Reading the interface of a minibinder against an archaeal acetyltransferase

The site on ribosomal protein S18-alanine N-acetyltransferase from an Archaeoglobi archaeon posed a problem of mixed chemistry. Hydrophobic side chains lay among charged ones and polar loops, so a binder had to cover the former while finding partners for the latter. The starting design, a 90-residue minibinder, met this surface with its second and third helices. All structures and changes in binding described here were computed, and none was measured.

Target sequence: MMSSSIIIRRFEPMDFGEVLEIEKSSFNESNPFLFMRIYENFPEGFLVAEMNGRVVGYLIFIETCTGGRILSFAVHPSFRNRGIGSLLLAEALELMKKLGFKTAVLEVRKSNLRAQSLYRKFRFEPVGEIPKYYKDGEDAILMERVLND

Starting design: MVEEKIEELIEEIKEFANNEEIAEEIRDEAEKVVKQYKVRLEILRKKKEAGEDPEEVEEMLEDLLEDLKSDYRFILKLRKQALEEEKEEQ

Backbone model:
């Protein structure tokens, strides 16, 4: 029986190796330089999901003047389909609301229909396409949600 | 015009992204900002052309400009930190 021991908490520097492992297993692009810089400048936007003492997911958002932008978001492949992504996203959006953000925005691969479906469940809507956004030439779908409605 | 200010800032960030003295990772983030804000500006232009509430669209354009400035300030901060680390390693 699966435990309900999933904890969403702030990232701490000791988590870095596990977060990088998740990033590498989830994406063709990696920018570890950026993750530590974000932590140094906006640590409250860096969340991890912990299950039984293991980091199994992360979400990073940054603030802009009027809103938040989800920069990177992944769940370890072996732990997907257990609601971890939903918990991370729900906590991030709640934090953005508490910070007074008007909107949240993100980019997602056009081919990643599962992630797009998750974002729609959390009231993100597609608002545009960005040609050749990813290094491999794939287009992104730009998605946006109003937070103070 | 706010639209012209947005275009000018996007072009400035594009020049930043082409500056080979800047670390590739930082230039990549600047390129993403350029691509994203070009699309967001286009969306608002279409709303304006469609005759949507002019005051609301103008407010959205002003918000977009301020968000763009904020993203650029973050990118500039990343570069400043990288340069400071290089000096400390000498």
């Amino acid at each position: 029986m699966m435990s309900s021991s999933i904890i969403i908490r702030r990232f701490e520097p000791m988590d870095f190796g596990e977060v990088l492992e998740i990033e590498k297993s989830s994406f063709n692009e990696s920018n570890p330089f950026l993750f530590m810089r974000i932590y140094e400048n906006f640590p409250e936007g860096f969340l991890v999901a912990e299950m039984n003492g293991r980091v199994v997911g992360y979400l990073i958002f940054i603030e802009t003047c009027t809103g938040g932008r989800i920069l990177s978001f992944a769940v370890h492949p072996s732990f997907r389909n257990r609601g971890i992504g939903s918990l991370l996203l729900a906590e991030a959006l709640e934090l953005m609301k508490k910070l007074g953000f008007k909107t949240a925005v993100l980019e997602v691969r056009k081919s990643n229909l599962r992630a797009q479906s998750l974002y729609r469940k959390f009231r993100f809507e597609p608002v545009g396409e960005i040609p050749k956004y990813y290094k491999d030439g794939e287009d992104a779908i730009l998605m946006e949600r109003v937070l103070n409605d | 015009m706010v639209e012209e200010k947005i275009e000018e800032l996007i072009e400035e960030i594009k020049e930043f992204a082409n500056n080979e003295e800047i670390a590739e990772e930082i230039r990549d983030e600047a390129e993403k900002v350029v691509k994203q804000y070009k699309v967001r500006l286009e969306i608002l232009r279409k709303k304006k052309e469609a005759g949507e509430d002019p005051e609301e669209v103008e407010e959205m354009l002003e918000d977009l400009l301020e968000d763009l400035k904020s993203d650029y300030r973050f990118i500039l901060k990343l570069r400043k930190q990288a340069l400071e680390e290089e000096k400390e390693e000498q």

Each mutant was made from the current lead, the best design at that point, and compared with it. Mutations always refer to binder residues.

Mutant 1. Lys35Tyr, in helix 2, replaced a lysine that hydrogen-bonded to the backbone of target Lys132 and rested against Tyr133. Predicted affinity was severely compromised. The tyrosine touched target Ile130 and Tyr133 without the hydrogen bond, and several contacts elsewhere shifted. The ring may have been too bulky to sit beside this loop without displacing the binder.

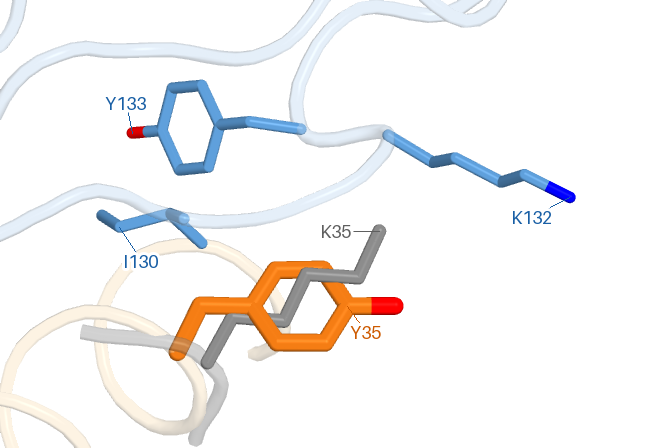
Lys35Tyr beside target Ile130, Lys132 and Tyr133, with the old side chain gray, the new one orange and target residues blue. In every panel, a dashed line is a polar contact in that particular model; the discussion ignores those that don't recur across predictions.

Mutant 2. Lys35Tyr was paired with Phe74Gln, which removed a helix 3 ring lying against target Ile38 and Asn41. Modelled binding went down sharply. The binder could not be placed reliably, and since the tyrosine alone had been costly, the glutamine's share was unclear.

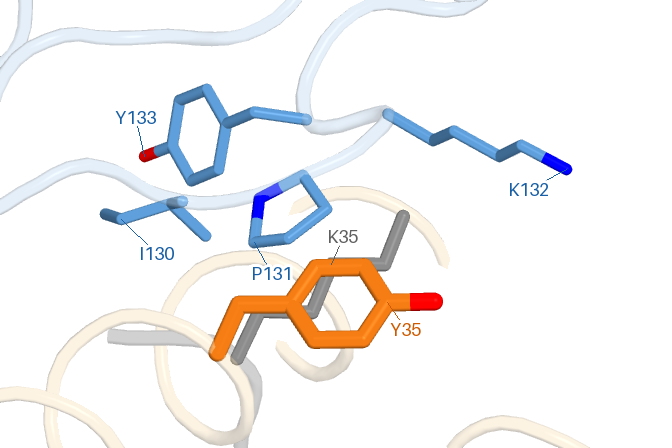
Lys35Tyr near target Ile130, Pro131, Lys132 and Tyr133.

Mutant 3. Lys77Glu reversed the charge of a helix 3 residue that touched and hydrogen-bonded to target Asn41. The outcome was a predicted loss of binding. The glutamate found no lasting partner, perhaps because it was shorter than lysine and could not donate a hydrogen bond.

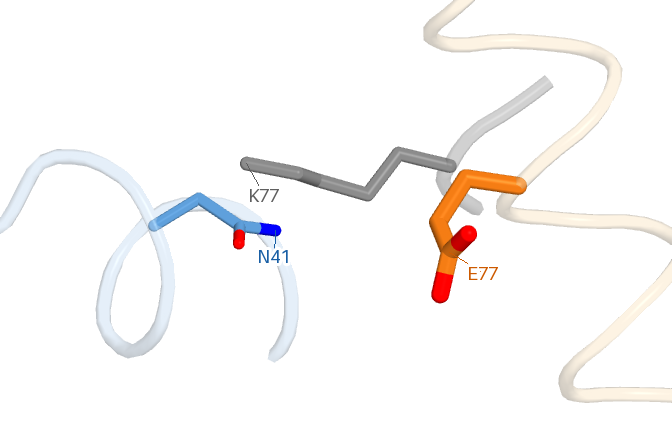
Lys77Glu beside target Asn41.

Mutant 4. Glu66Leu changed a helix 3 residue resting on target Cys65. It made for a better binder in the model and became the current lead. Leucine kept the same contact, and a nonpolar side chain probably suited the cysteine better than a carboxylate, which is costly to strip of water.

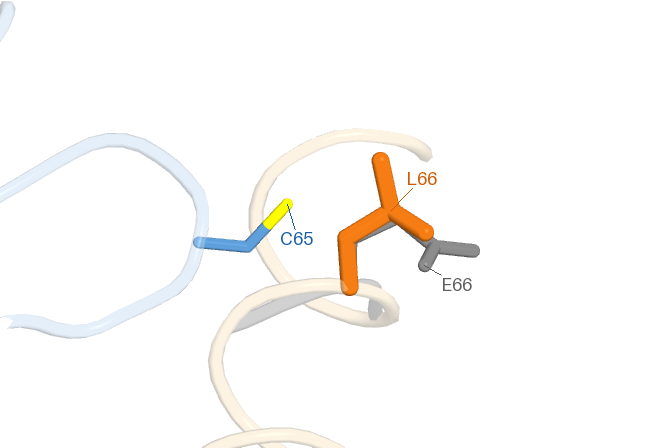
Glu66Leu beside target Cys65.

Mutant 5. Asp28Ser in helix 2 and Asp71Arg in helix 3 replaced acids that formed salt bridges with target Lys135 and Arg69, respectively. Predicted affinity was compromised. The serine lost touch with the target, while the arginine lay against target Thr64 and Arg69, bringing like charges together. Either the lost bridges or the repulsion could have been responsible.

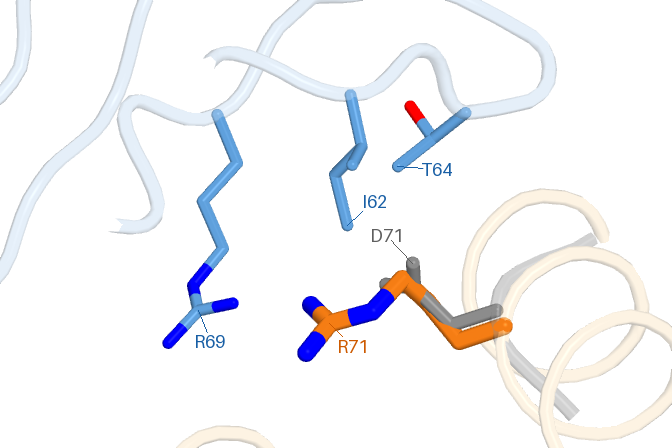
Asp71Arg among target Ile62, Thr64 and Arg69.

Mutant 6. Val39Trp enlarged a helix 2 residue touching target Ile130, and Asp67Gln replaced a helix 3 acid hydrogen-bonded to target Thr64, Thr66 and the backbone of Cys65 and Thr66. Computed binding fell steeply. The tryptophan spread along target Gly128 to Pro131 and bonded to the Glu129 backbone, but the glutamine kept none of the aspartate's hydrogen bonds. Binder Arg40 and Ile43 also left target Leu142 and Val127. A broken polar network, a ring prying the surfaces apart, or both could explain the result.

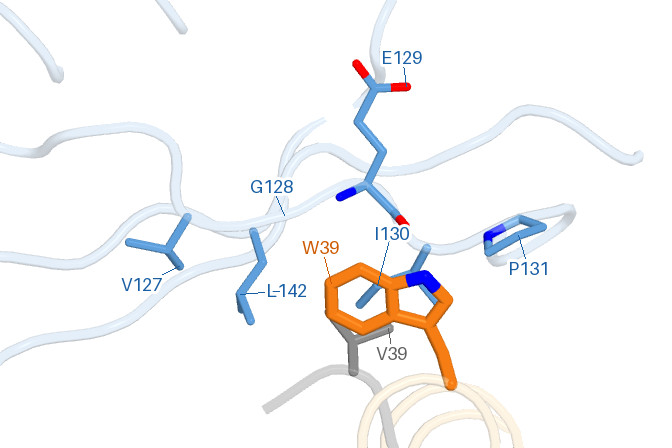
Val39Trp along target Val127 to Pro131, with Leu142 nearby.

Mutant 7. Asp71Pro again replaced the acid paired with target Arg69. The predicted outcome was a loss of binding. Proline made no stable contact, and although binder Glu29 picked up Arg69, binder Asp67 lost its bond to the backbone of target Cys65. Besides removing a charge, proline may have distorted helix 3.

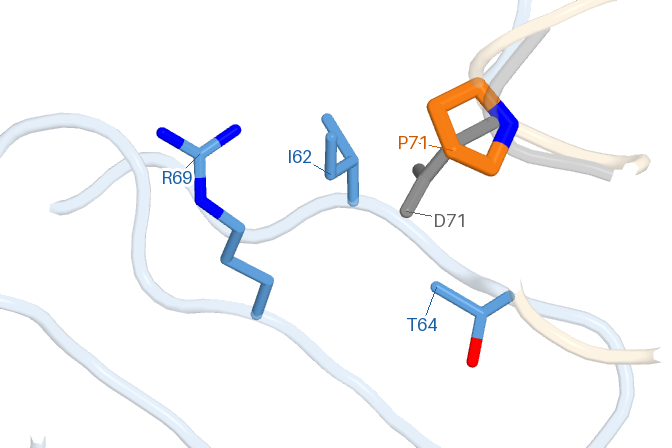
Asp71Pro near target Ile62, Thr64 and Arg69.

Mutant 8. Asp71Glu lengthened the partner of target Arg69, while Phe74Leu shrank the residue against target Ile38 and Asn41. Together they made for a better predicted binder, which became the current lead. Glutamate kept the salt bridge and reached target Thr64, leucine touched target Asn41 and Ile62, and binder Glu29 also paired with Arg69. The fit may have become closer with the charge preserved, though neither mutation could be credited separately.

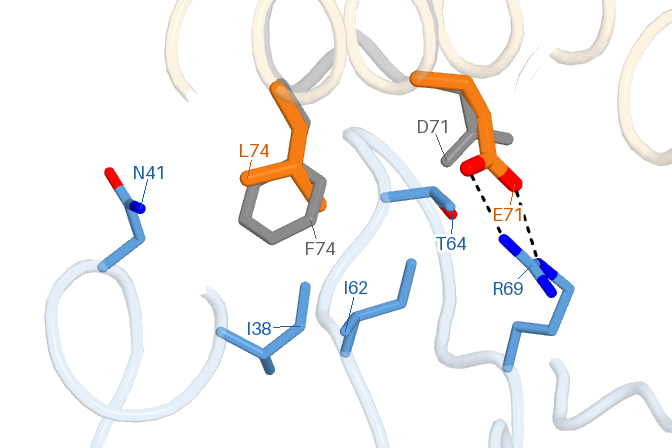
Phe74Leu and Asp71Glu among target Ile38, Asn41, Ile62, Thr64 and Arg69.

Mutant 9. Arg79His altered a helix 3 residue with no persistent target contact. Predicted affinity was essentially unaltered, and the lead was kept. The histidine also stayed clear of the target, which probably explained the indifference.

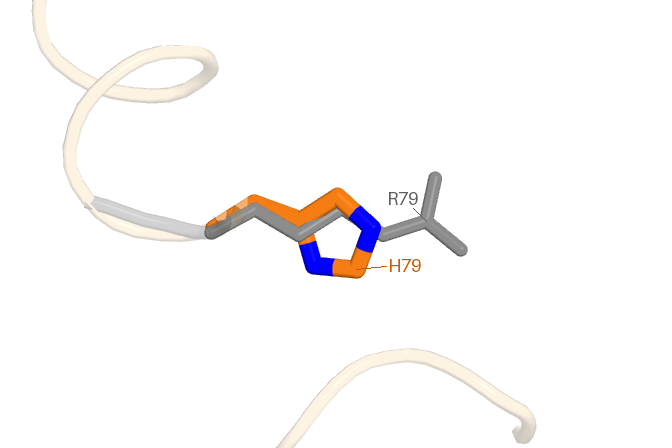
Arg79His, with no target residue close enough to be drawn.

Mutant 10. Lys35Trp, Asp63Trp and Leu74Thr came together. The lysine had contacted target Lys132 and Tyr133, the helix 3 aspartate had touched Thr66 and paired with Lys102, and the leucine had met Asn41 and Ile62. Modelled binding dropped greatly. No dependable arrangement of the complex emerged. Another large ring at position 35 was a plausible culprit, but so were the lost charge and the smaller, polar threonine.

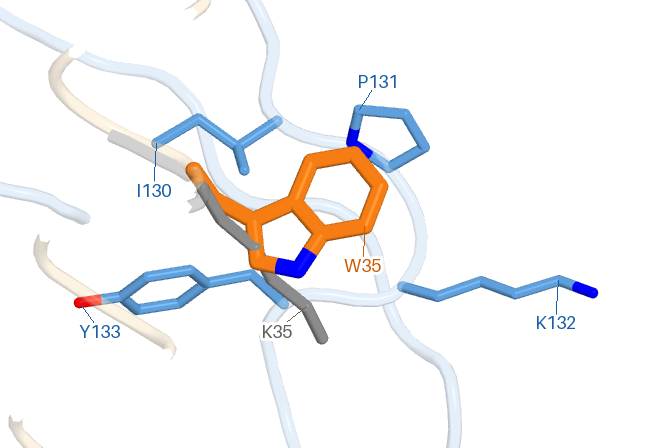
Lys35Trp near target Ile130, Pro131, Lys132 and Tyr133.

Mutant 11. Arg40Ile changed the helix 2 residue against target Leu142. In helix 3, Glu59Lys reversed a partner of target Lys102, and Leu78Arg replaced a residue lying on target Arg37 and Ile38. The outcome was a large predicted loss of binding. The binder's position became uncertain, so contacts offered no explanation, although both new positive charges might have been repelled by basic target residues.

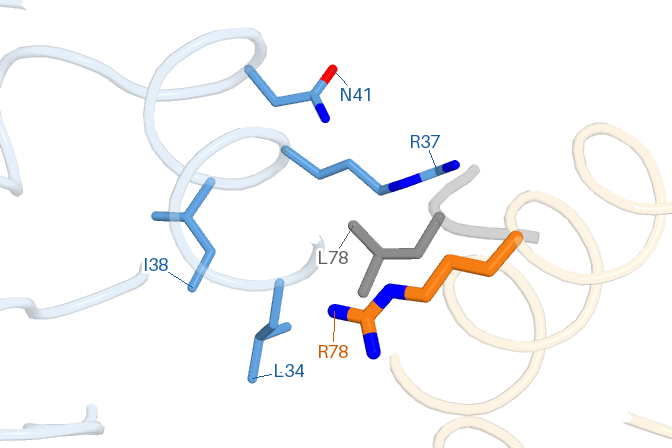
Leu78Arg near target Leu34, Arg37, Ile38 and Asn41.

Mutant 12. Glu25Asp shortened a helix 2 acid that in the current lead paired with target Arg37. It came with Met1Gly at the N-terminus and Met60Gln in helix 3, both at positions without regular target contact. The combination made for a better binder by prediction and became the current lead. Aspartate kept the salt bridge, touched target Leu34 and hydrogen-bonded to its backbone, while binder Lys32 lost its bridge to target Glu29. The shorter acid plausibly fitted better, but it was not tested alone.

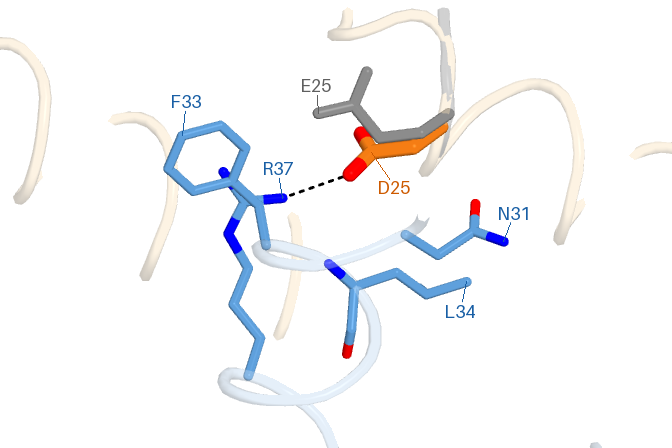
Glu25Asp beside target Asn31, Phe33, Leu34 and Arg37.

Mutant 13. Glu85Thr removed a helix 3 salt bridge to target Arg37. Predicted affinity was about the same, so the lead stood. Threonine only grazed the arginine, suggesting that this bridge added little, perhaps because binder Asp25 already paired with that charge.

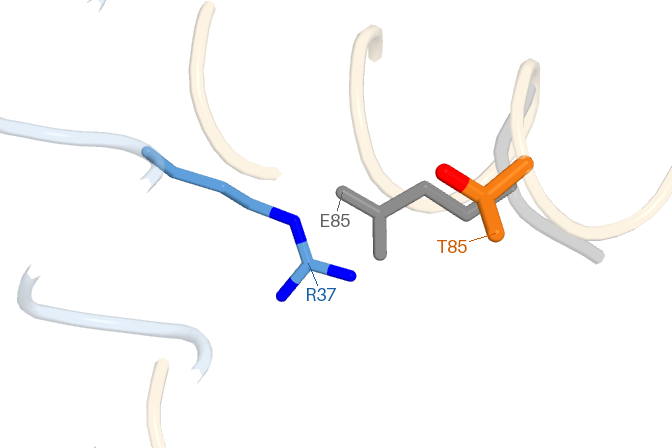
Glu85Thr beside target Arg37.

Mutant 14. Glu59Ile replaced an acid paired with target Lys102. Computed binding stayed put, and the mutation was not kept. Isoleucine did not engage the target, but binder Asp63 still paired with Lys102 and may have sufficed.

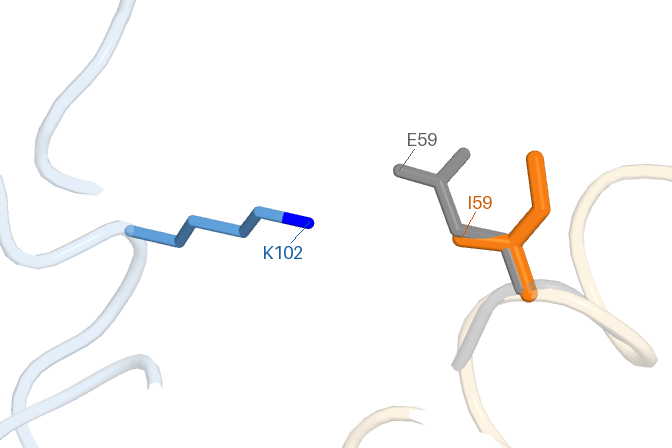
Glu59Ile near target Lys102.

Mutant 15. Val33Gly changed a helix 2 residue that just brushed target Arg69, and Arg40Ile again replaced the residue against target Leu142. The predicted outcome was a heavy loss of binding. The model gave no trustworthy placement. Glycine may have loosened the helix, or isoleucine may have lacked arginine's reach. Both mutants carrying Arg40Ile fared badly, but neither isolated it.

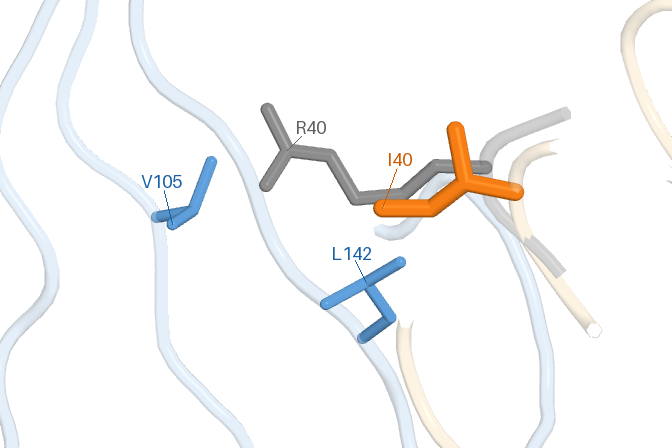
Arg40Ile near target Val105 and Leu142.

Mutant 16. Asp28Glu and Glu59Asp altered the length of acids paired with target Lys135 and Lys102, while Lys35Asp replaced the lysine contacting target Lys132 and Tyr133. They made for an essentially unchanged binder in the prediction and were not adopted. Glu28 kept its bridge, Asp59 lost contact, and Asp35 touched Tyr133 without the backbone hydrogen bond. That bond therefore seemed dispensable, pointing to bulk as the trouble with rings at position 35.

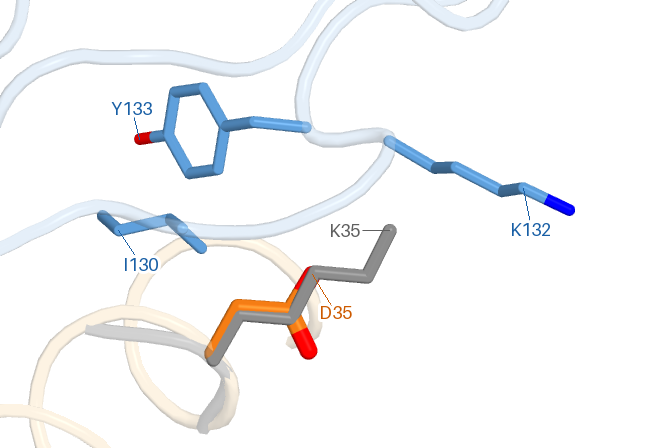
Lys35Asp beside target Ile130, Lys132 and Tyr133.

Mutant 17. Asp25Glu lengthened the acid contacting target Leu34 and Arg37, and Lys77Ile replaced a lysine that by now only skimmed target Asn41. Predicted affinity was compromised. Glutamate kept Arg37 but traded Leu34 and its backbone bond for target Asn31. Isoleucine hardly reached Asn41, and binder Gln81 lost a hydrogen bond to target Glu40. This fitted a preference for aspartate at position 25, though the isoleucine may have contributed.

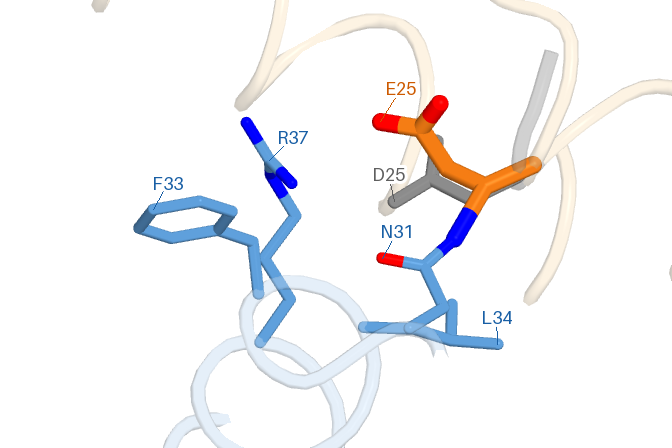
Asp25Glu beside target Asn31, Phe33, Leu34 and Arg37.

Mutant 18. Glu71Trp replaced the acid contacting target Thr64 and Arg69, and Glu85Gln neutralized a partner of target Arg37. Modelled binding went far down. Tryptophan lay against target Ile62 and Arg69 with no salt bridge, binder Leu74 lost Ile62, and the glutamine scarcely met Arg37. Because threonine had been tolerated at position 85, the bulky, uncharged tryptophan was the likelier cause.

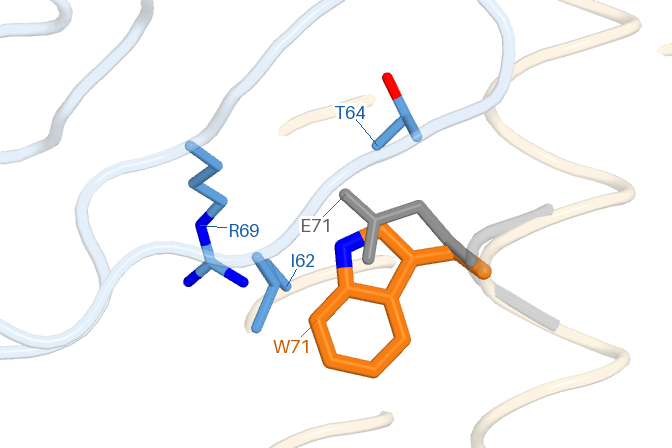
Glu71Trp among target Ile62, Thr64 and Arg69.

The best design overall was mutant 12, carrying Met1Gly, Glu25Asp, Met60Gln, Glu66Leu, Asp71Glu and Phe74Leu. It was predicted to bind far better than the start, with a confidently modelled interface.

Final design: GVEEKIEELIEEIKEFANNEEIAEDIRDEAEKVVKQYKVRLEILRKKKEAGEDPEEVEEQLEDLLLDLKSEYRLILKLRKQALEEEKEEQ

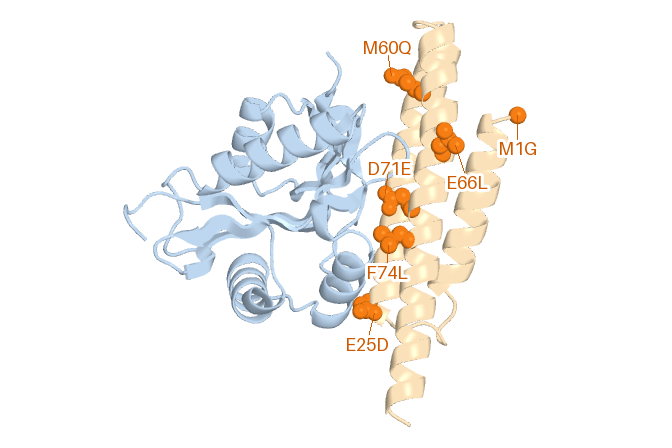
The final complex, with the target pale blue, the binder pale orange and side chains differing from the start as orange spheres.

For this target, the predictions favored acids facing its arginines: aspartate at binder position 25, reaching target Arg37 and the Leu34 backbone, and glutamate at 71, facing target Arg69. They favored leucine at 66 against target Cys65, the only gain traced to a single mutation, and leucine at 74 against target Asn41 and Ile62.

The best predicted design also retained Asp67, bonded to the target's Thr64 to Thr66 stretch, acids at 28 and 63 facing target lysines, Lys77, and the nonpolar contacts of Val39, Arg40 and Leu78. Apart from Lys77, these were changed only alongside other mutations, so their individual importance remained uncertain. The salt bridges from positions 59 and 85 each appeared expendable. The predictions argued against aromatic rings at 35, an acid at 77, and proline, arginine or tryptophan at 71, and every mutant that introduced a tryptophan fared far worse.